# Substitutions in a nanobody directed at a DUF2442 domain

The target is a DUF2442 domain-containing protein from Gammaproteobacteria: MPTPIKWRVNAVEVVGHLSLLVTFNDGTQGRVTIAPQWLTGVFADLQQPDMFKAVFVEHGAVTWENGLDLDPKSMYDAIAAHGHYNIV

The starting binder is a 123-residue nanobody: QVQLVESGGGLVQAGGSLRLSCAASGRTFGINTMAWFRQAPGKEREFVAAVLLDVLKRYADSVKGRFTISRDNAKNTVFLQMNSLKPEDTAVYYCAAGDSPDLSPTESDYDYWGQGTQVTVSS

Here is the predicted structure of the unmutated complex.
Amino acid sequence: MPTPIKWRVNAVEVVGHLSLLVTFNDGTQGRVTIAPQWLTGVFADLQQPDMFKAVFVEHGAVTWENGLDLDPKSMYDAIAAHGHYNIV
Amino acid sequence: QVQLVESGGGLVQAGGSLRLSCAASGRTFGINTMAWFRQAPGKEREFVAAVLLDVLKRYADSVKGRFTISRDNAKNTVFLQMNSLKPEDTAVYYCAAGDSPDLSPTESDYDYWGQGTQVTVSS
Repeated sequence: MPTPIKWRVNAVEVVGHLSLLVTFNDGTQGRVTIAPQWLTGVFADLQQPDMFKAVFVEHGAVTWENGLDLDPKSMYDAIAAHGHYNIV
Repeated sequence: QVQLVESGGGLVQAGGSLRLSCAASGRTFGINTMAWFRQAPGKEREFVAAVLLDVLKRYADSVKGRFTISRDNAKNTVFLQMNSLKPEDTAVYYCAAGDSPDLSPTESDYDYWGQGTQVTVSS
């Protein structure tokens, strides 16, 4: 088995309004919050709790079925440095 | 006025990799989404990937897992890392930019376009 890339996501859960708890392969964990101004157009539905809760991990990234993907390296770097990532 | 200049295209064998770059210049404030589209001979231009900020991304299903879009710290340059290339990826690749924040897969939502860079994947 190849060595897992440490900054790839292995688990995600919703922990509040537009807020996620993201866990990476090396056990690093932190809260990620998305400002609602970025959830517009085809992604506006993600502001609804049932749609936001349908988040999953695909290819080591936090993903929703409507196509929104959160870059794992950017989240990892922010969480490793500051313990959280507010996408504003 | 924004100008977009693509680079990094070329000829590569199937299974290989290429990295495309697109540099934005001019009045770039207010440009929120940068994207890649591609057009194969005889086909309509199709969406490949988009990035908003550095963290919000969208990929076409056909490239997901193989291609990675990224953006430099200054947010003036977008990249497309293309791995596990297939002959079906042969196309002219276009960089696009717009002030819409929605990672749109629709070409009419983008205001600025580059001239394109040829990618050819041989068997």

The site combines the target's helical Trp38, Phe43 and Ser74, its strand residues Leu68 to Leu70, Tyr85 and Ile87, and Asp71 in a loop. Initially, the binder's CDR2 residues Leu52, Leu53 and Leu56 gather around Trp38, while Val55 and Lys57 form backbone hydrogen bonds with Asp71 and Asp69, respectively. In CDR3, Pro101 meets target Trp38 and Leu103 meets Phe43.

All structures and binding effects here are computed, and none has been measured. Numbering is sequential along each chain, not by an antibody scheme. Each step alters the working design, the best binder so far.

## 1. Positions 54 and 57

Asp54→Glu with Lys57→Ile is expected to help, and both enter the working design. Position 54 trades a hydrogen bond to target Tyr85 for one from its backbone to Ser74. Ile57 keeps the backbone bond and packing but gives up a salt bridge to target Asp71, while the binder's framework Lys64 gains one with Asp69. Neither substitution can be credited alone.

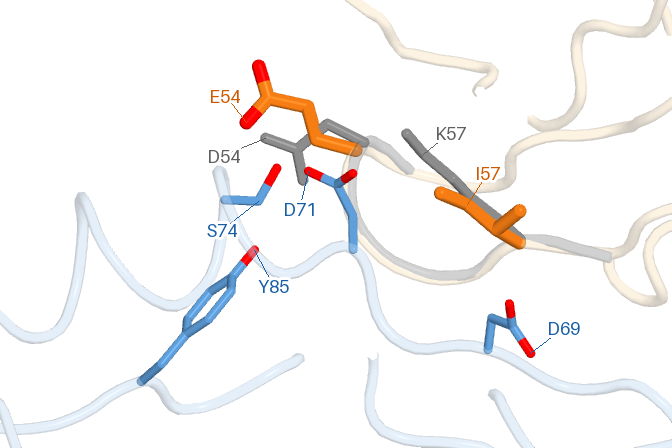
Lys57→Ile and Asp54→Glu, with old side chains gray, new ones orange, and target Asp69, Asp71, Ser74 and Tyr85 blue. The close-ups each come from a single predicted structure, whose polar contacts are dashed; the text follows the consensus of the predictions, so the two can differ.

## 2. Positions 56, 102 and 103

The predicted effect of Leu56→Ile, Asp102→Asn and Leu103→Phe is strongly negative, so they are dropped. Ile56 reaches target Ile87 but leaves Trp38, perhaps because branching near the backbone fits poorly. Asn102 only grazes the target, and Phe103 still meets its Phe43.

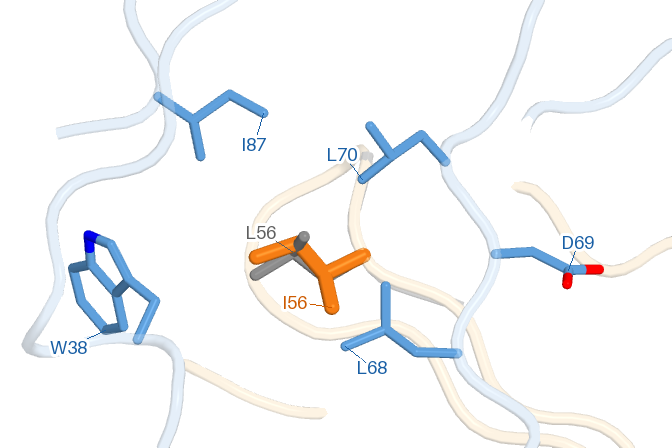
Leu56→Ile beside target Trp38, Leu68 and Ile87.

## 3. Positions 52, 56 and 102

Leu52→Asn, Leu56→Asn and Asp102→Gly are expected to hurt badly and are rejected. No reliable complex is predicted. Both leucines rest on target Trp38, and polar amides probably make poor partners for its broad ring.

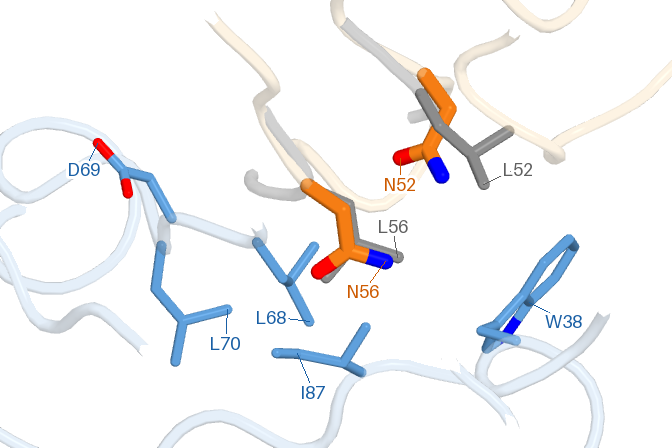
Leu56→Asn and Leu52→Asn, laid onto the earlier pose near target Trp38 and Leu68.

## 4. Positions 53 and 54

For Leu53→Trp with Glu54→Leu, the predicted effect is sharply negative, and neither is kept. The binder's placement becomes uncertain. A bulky indole may not fit where Leu53 meets target Trp38, though removing the charge near Ser74 could also matter.

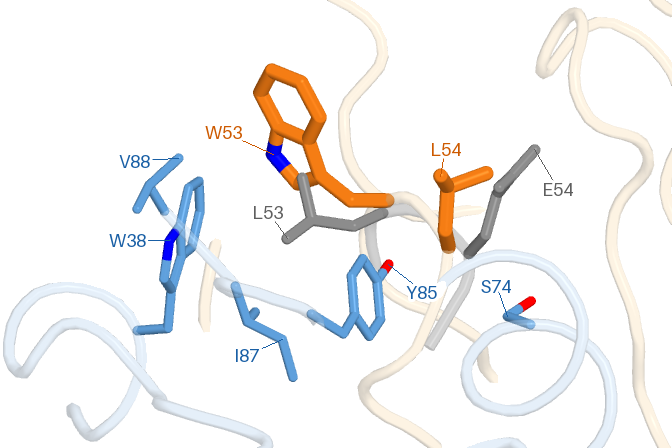
Leu53→Trp and Glu54→Leu near target Trp38 and Ser74.

## 5. Positions 53, 54 and 57

Leu53→Ser, Glu54→Asp and Ile57→Phe are expected to hurt greatly and are discarded. No dependable pose emerges. Asp54 was accommodated in the starting design, so suspicion falls more on the lost hydrophobic cover for target Trp38 or the new ring beside Asp69.

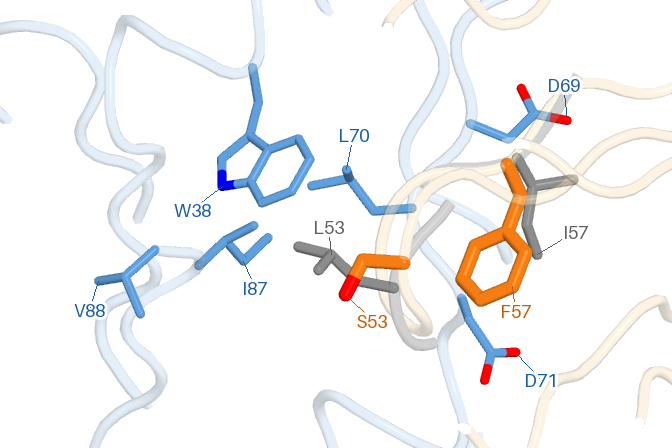
Ile57→Phe and Leu53→Ser near target Trp38, Asp69 and Asp71.

## 6. Positions 101 and 103

Pro101→Thr with Leu103→Ser has a large negative predicted effect and is set aside. Thr101 loses proline's light touch on target Trp38 and Thr40. Ser103 still reaches target Phe43 but offers little nonpolar surface, which may outweigh the new contacts made by binder Leu56 and Arg58.

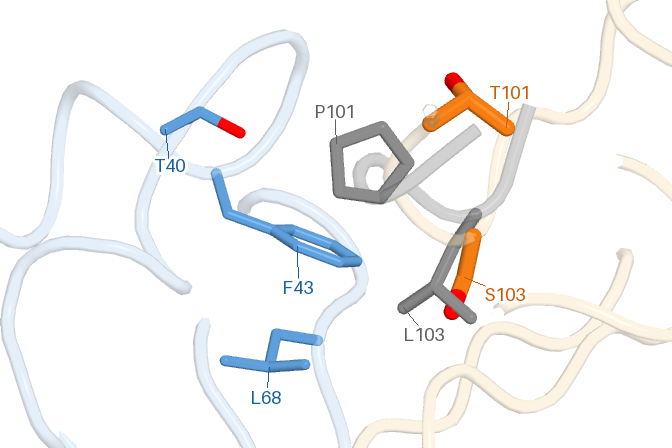
Leu103→Ser and Pro101→Thr beside target Thr40 and Phe43.

## 7. Positions 54 and 57

Glu54→Arg and Ile57→Tyr are expected to hurt severely, leaving the working design unchanged. They reverse a charge near target Ser74 and put a ring beside Asp69 and Asp71. Without a trustworthy pose, the cause remains open.

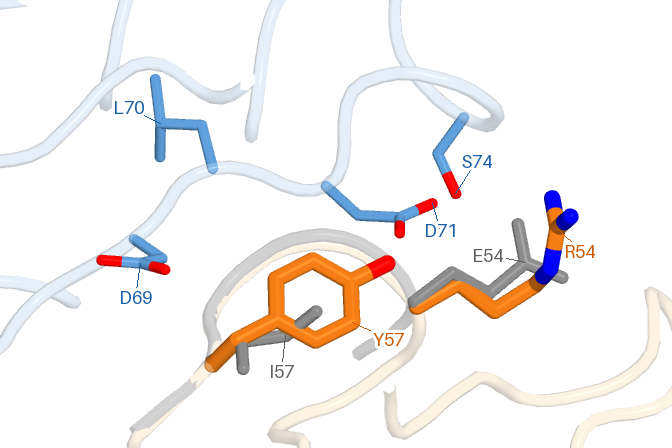
Ile57→Tyr and Glu54→Arg, overlaid on the earlier pose near target Asp69, Asp71 and Ser74.

## 8. Positions 54, 58 and 103

With Glu54→Gln, Arg58→Gln and Leu103→Val, the predicted effect is strongly negative, and all are dropped. Gln54 retains the bond to target Ser74, and Gln58 remains peripheral. Binder Leu52 and Leu56 now join the shorter Val103 on target Phe43, with Leu56 leaving Leu68, which suggests less favorable repacking.

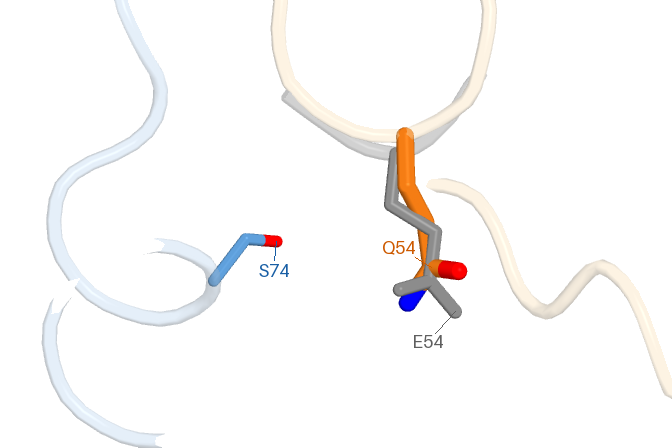
Glu54→Gln beside target Ser74.

## 9. Positions 56 and 103

Leu56→Glu with Leu103→Phe is expected to hurt heavily and is rejected. The complex cannot be modelled with confidence. Burying a carboxylate against target Trp38 and Leu68 is probably costly, although Phe103 may contribute.

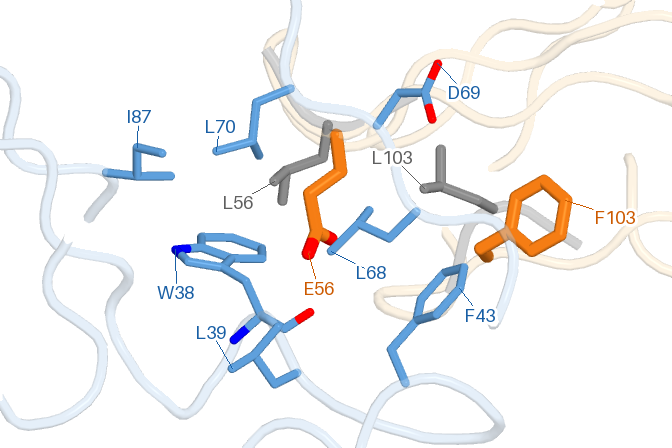
Leu56→Glu and Leu103→Phe, superposed on the earlier pose near target Trp38, Phe43 and Leu68.

## 10. Positions 32 and 108

The predicted effect of Asn32→Tyr with Ser108→Gly is positive, and both join the working design. Asn32 in CDR1 had no stable contact, whereas tyrosine lies against target Trp38. Binder Arg58 also settles on target Phe43. Position 108 makes no lasting contact either way, so aromatic packing is the likelier explanation, though it is not tested alone.

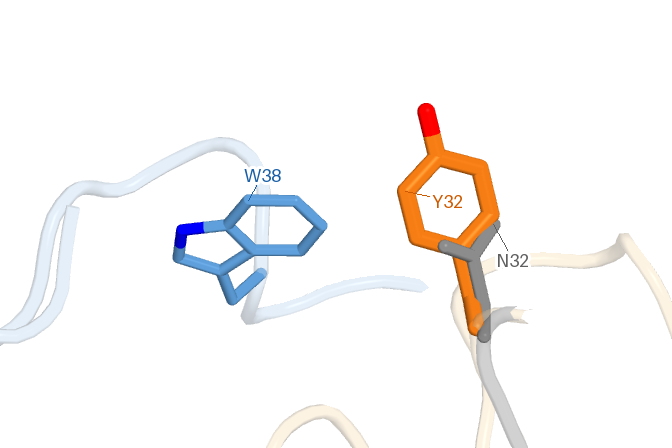
Asn32→Tyr beside target Trp38.

## 11. Positions 33, 98 and 105

Thr33→Val, Gly98→Ala and Pro105→Ala are expected to help and are carried forward. None holds a steady target contact before or after. Binder Lys64 gains a hydrogen bond to target Thr63, while Val55 loses packing on Asp71 and Pro101 a backbone bond to Thr40. These shifts do not explain the gain, which may reflect better support for the loops.

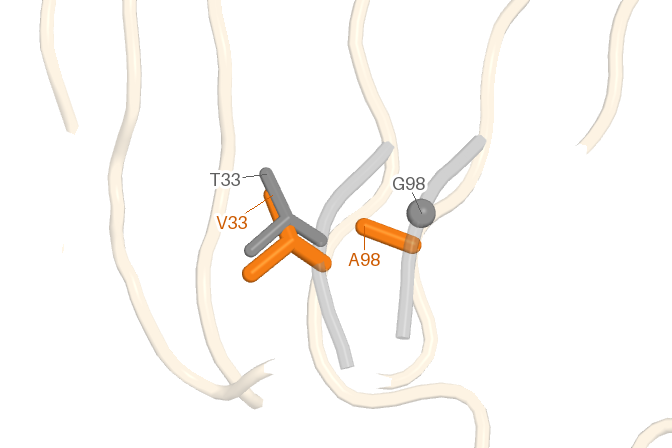
Thr33→Val and Gly98→Ala, with no target residue close enough to draw.

## 12. Positions 53, 58 and 102

Leu53→Ser, Arg58→Lys and Asp102→Met give a strongly negative predicted effect and are not retained. No convincing pose remains. As in step 5, serine probably leaves target Trp38 poorly covered, and lysine may not reproduce arginine's packing on Phe43.

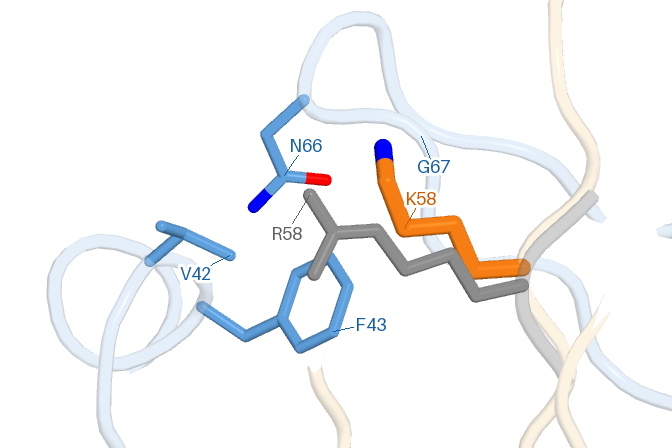
Arg58→Lys near target Val42 and Phe43.

## 13. Positions 57 and 101

Ile57→Arg with Pro101→Leu is expected to hurt greatly and is discarded. Arg57 forms salt bridges with target Asp69 and Asp71, and Leu101 keeps contact with Trp38. However, binder Leu56 loses target Trp38 and Leu68, and Lys64 loses its bond to Thr63. The new charge pairs apparently cannot compensate.

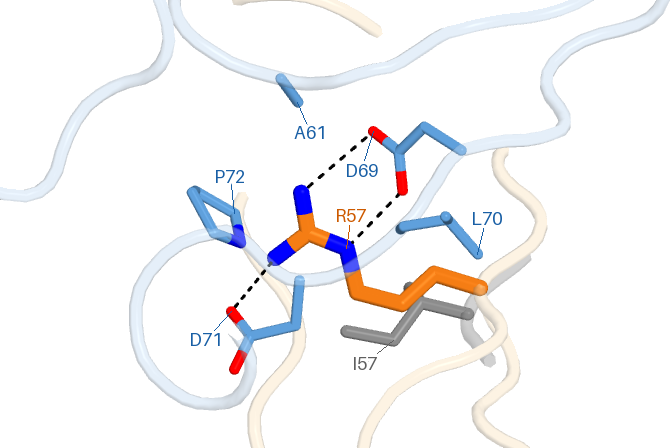
Ile57→Arg beside target Asp69 and Asp71.

## 14. Positions 56, 58 and 101

For Leu56→Phe, Arg58→Tyr and Pro101→Ile, the predicted effect is about neutral, and the working design stands. Phe56 keeps leucine's partners and adds target Ile34, Leu70 and Ile87. Tyr58 adds target Gly67, and Ile101 adds Thr40. The site seems to accept this broader packing without rewarding it, unless gains and losses cancel.

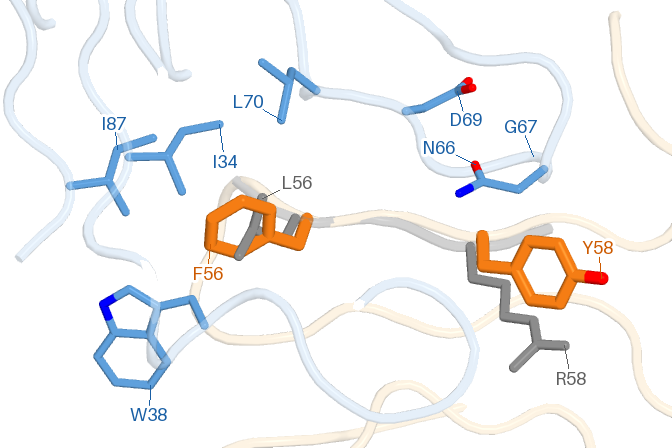
Leu56→Phe and Arg58→Tyr near target Ile34, Trp38, Gly67 and Ile87.

## 15. Positions 54 and 57

Glu54→Gly and Ile57→Lys are expected to hurt, so neither is adopted. Gly54 keeps the backbone bond to target Ser74, and Lys57 restores the salt bridge with Asp71. Yet binder Val55 leaves target Leu70, Leu56 leaves Trp38, and Lys64 loses its salt bridge with target Glu58. Glycine's flexibility may loosen the loop.

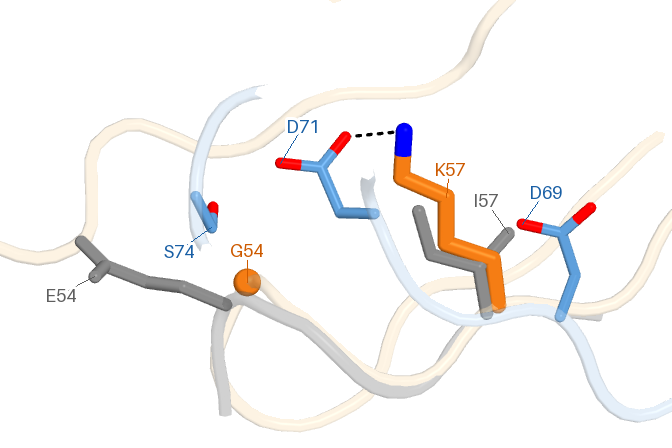
Ile57→Lys and Glu54→Gly beside target Asp69, Asp71 and Ser74.

## 16. Positions 52 and 53

The predicted effect of Leu52→Tyr with Leu53→Thr is severely negative, and the pair is dropped. The binder has no reliable placement. One partner of target Trp38 becomes larger and the other smaller and more polar, probably spoiling the fit around its ring.

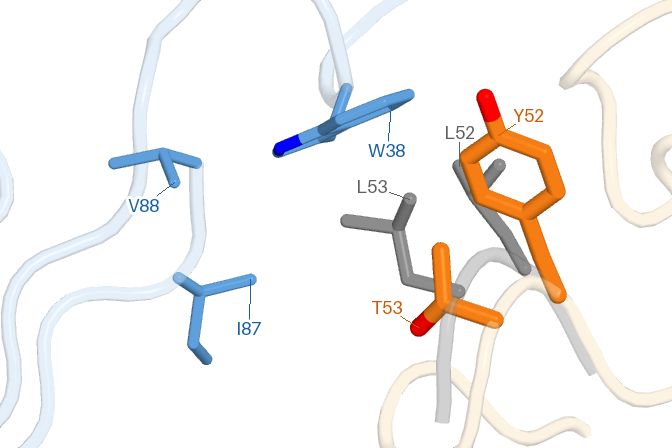
Leu53→Thr and Leu52→Tyr near target Trp38 and Ile87.

## 17. Positions 53 and 56

Leu53→Tyr and Leu56→Met are expected to hurt badly and are rejected. Again the pose is uncertain. Both side chains remain largely hydrophobic, suggesting that shape also matters around target Trp38, particularly at binder position 53.

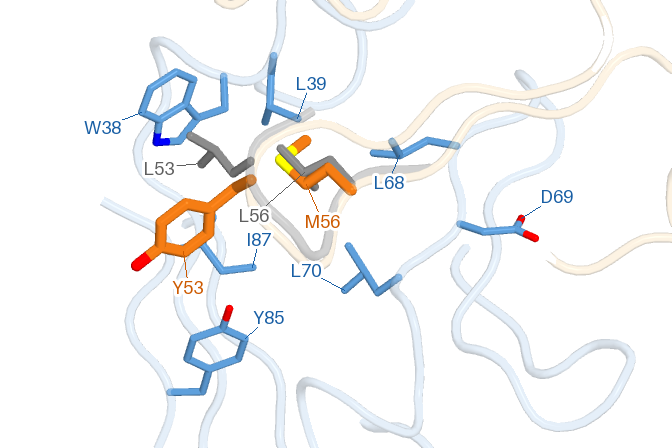
Leu56→Met and Leu53→Tyr near target Trp38, Leu68 and Ile87.

## 18. Positions 57 and 105

Ile57→Lys with Ala105→Pro has a large negative predicted effect, and neither reversion is kept. Lys57 regains its salt bridge with target Asp71, but binder Lys64 loses its links to target Thr63 and Asp69. Pro105 has no steady target contact, so any influence it has is probably indirect.

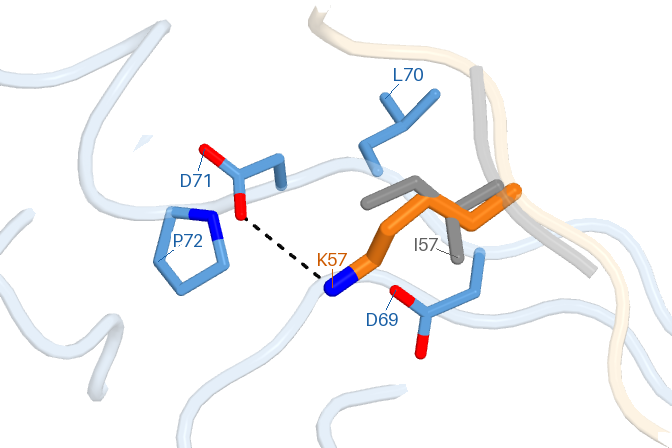
Ile57→Lys beside target Asp69 and Asp71.

## What the target favors

The best design overall comes from step 11 and carries Asn32→Tyr, Thr33→Val, Asp54→Glu, Lys57→Ile, Gly98→Ala, Pro105→Ala and Ser108→Gly. Its interface is confidently modelled, and its predicted binding is far better than the starting design's.

Final sequence: QVQLVESGGGLVQAGGSLRLSCAASGRTFGIYVMAWFRQAPGKEREFVAAVLLEVLIRYADSVKGRFTISRDNAKNTVFLQMNSLKPEDTAVYYCAAADSPDLSATEGDYDYWGQGTQVTVSS

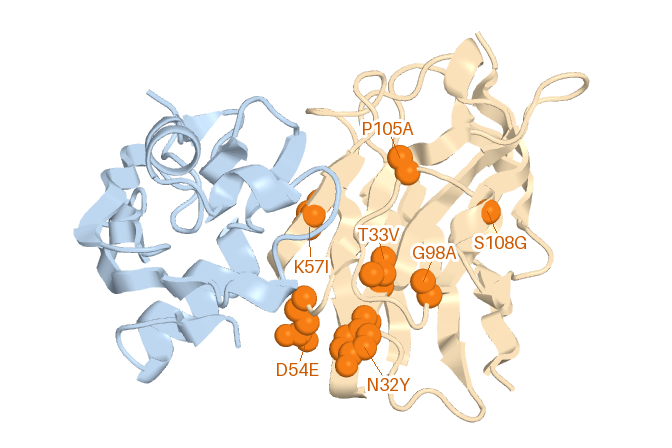
The final complex, with the target pale blue, the binder pale orange and side chains that differ from the start as orange spheres.

The predictions favor hydrophobic cover for target Trp38 from binder Tyr32, Leu52, Leu53, Leu56 and Pro101, and for target Phe43 from Leu103 and Arg58. They favor CDR2 backbone bonds from Glu54, Val55 and Ile57 to target Ser74, Asp71 and Asp69, respectively, with the small nonpolar Val55 against Leu70, Tyr85 and Ile87. Positive charge appears better placed at binder Lys64, which pairs with target Glu58 and Asp69, than at position 57.

Because substitutions always come in groups, the warnings are inferences. The predictions disfavor replacing binder Leu52, Leu53 or Leu103, placing a polar residue at 56, or putting an aromatic or basic residue at 57. Phenylalanine at 56 appears tolerable, but extra contacts and salt bridges do not by themselves improve predicted binding.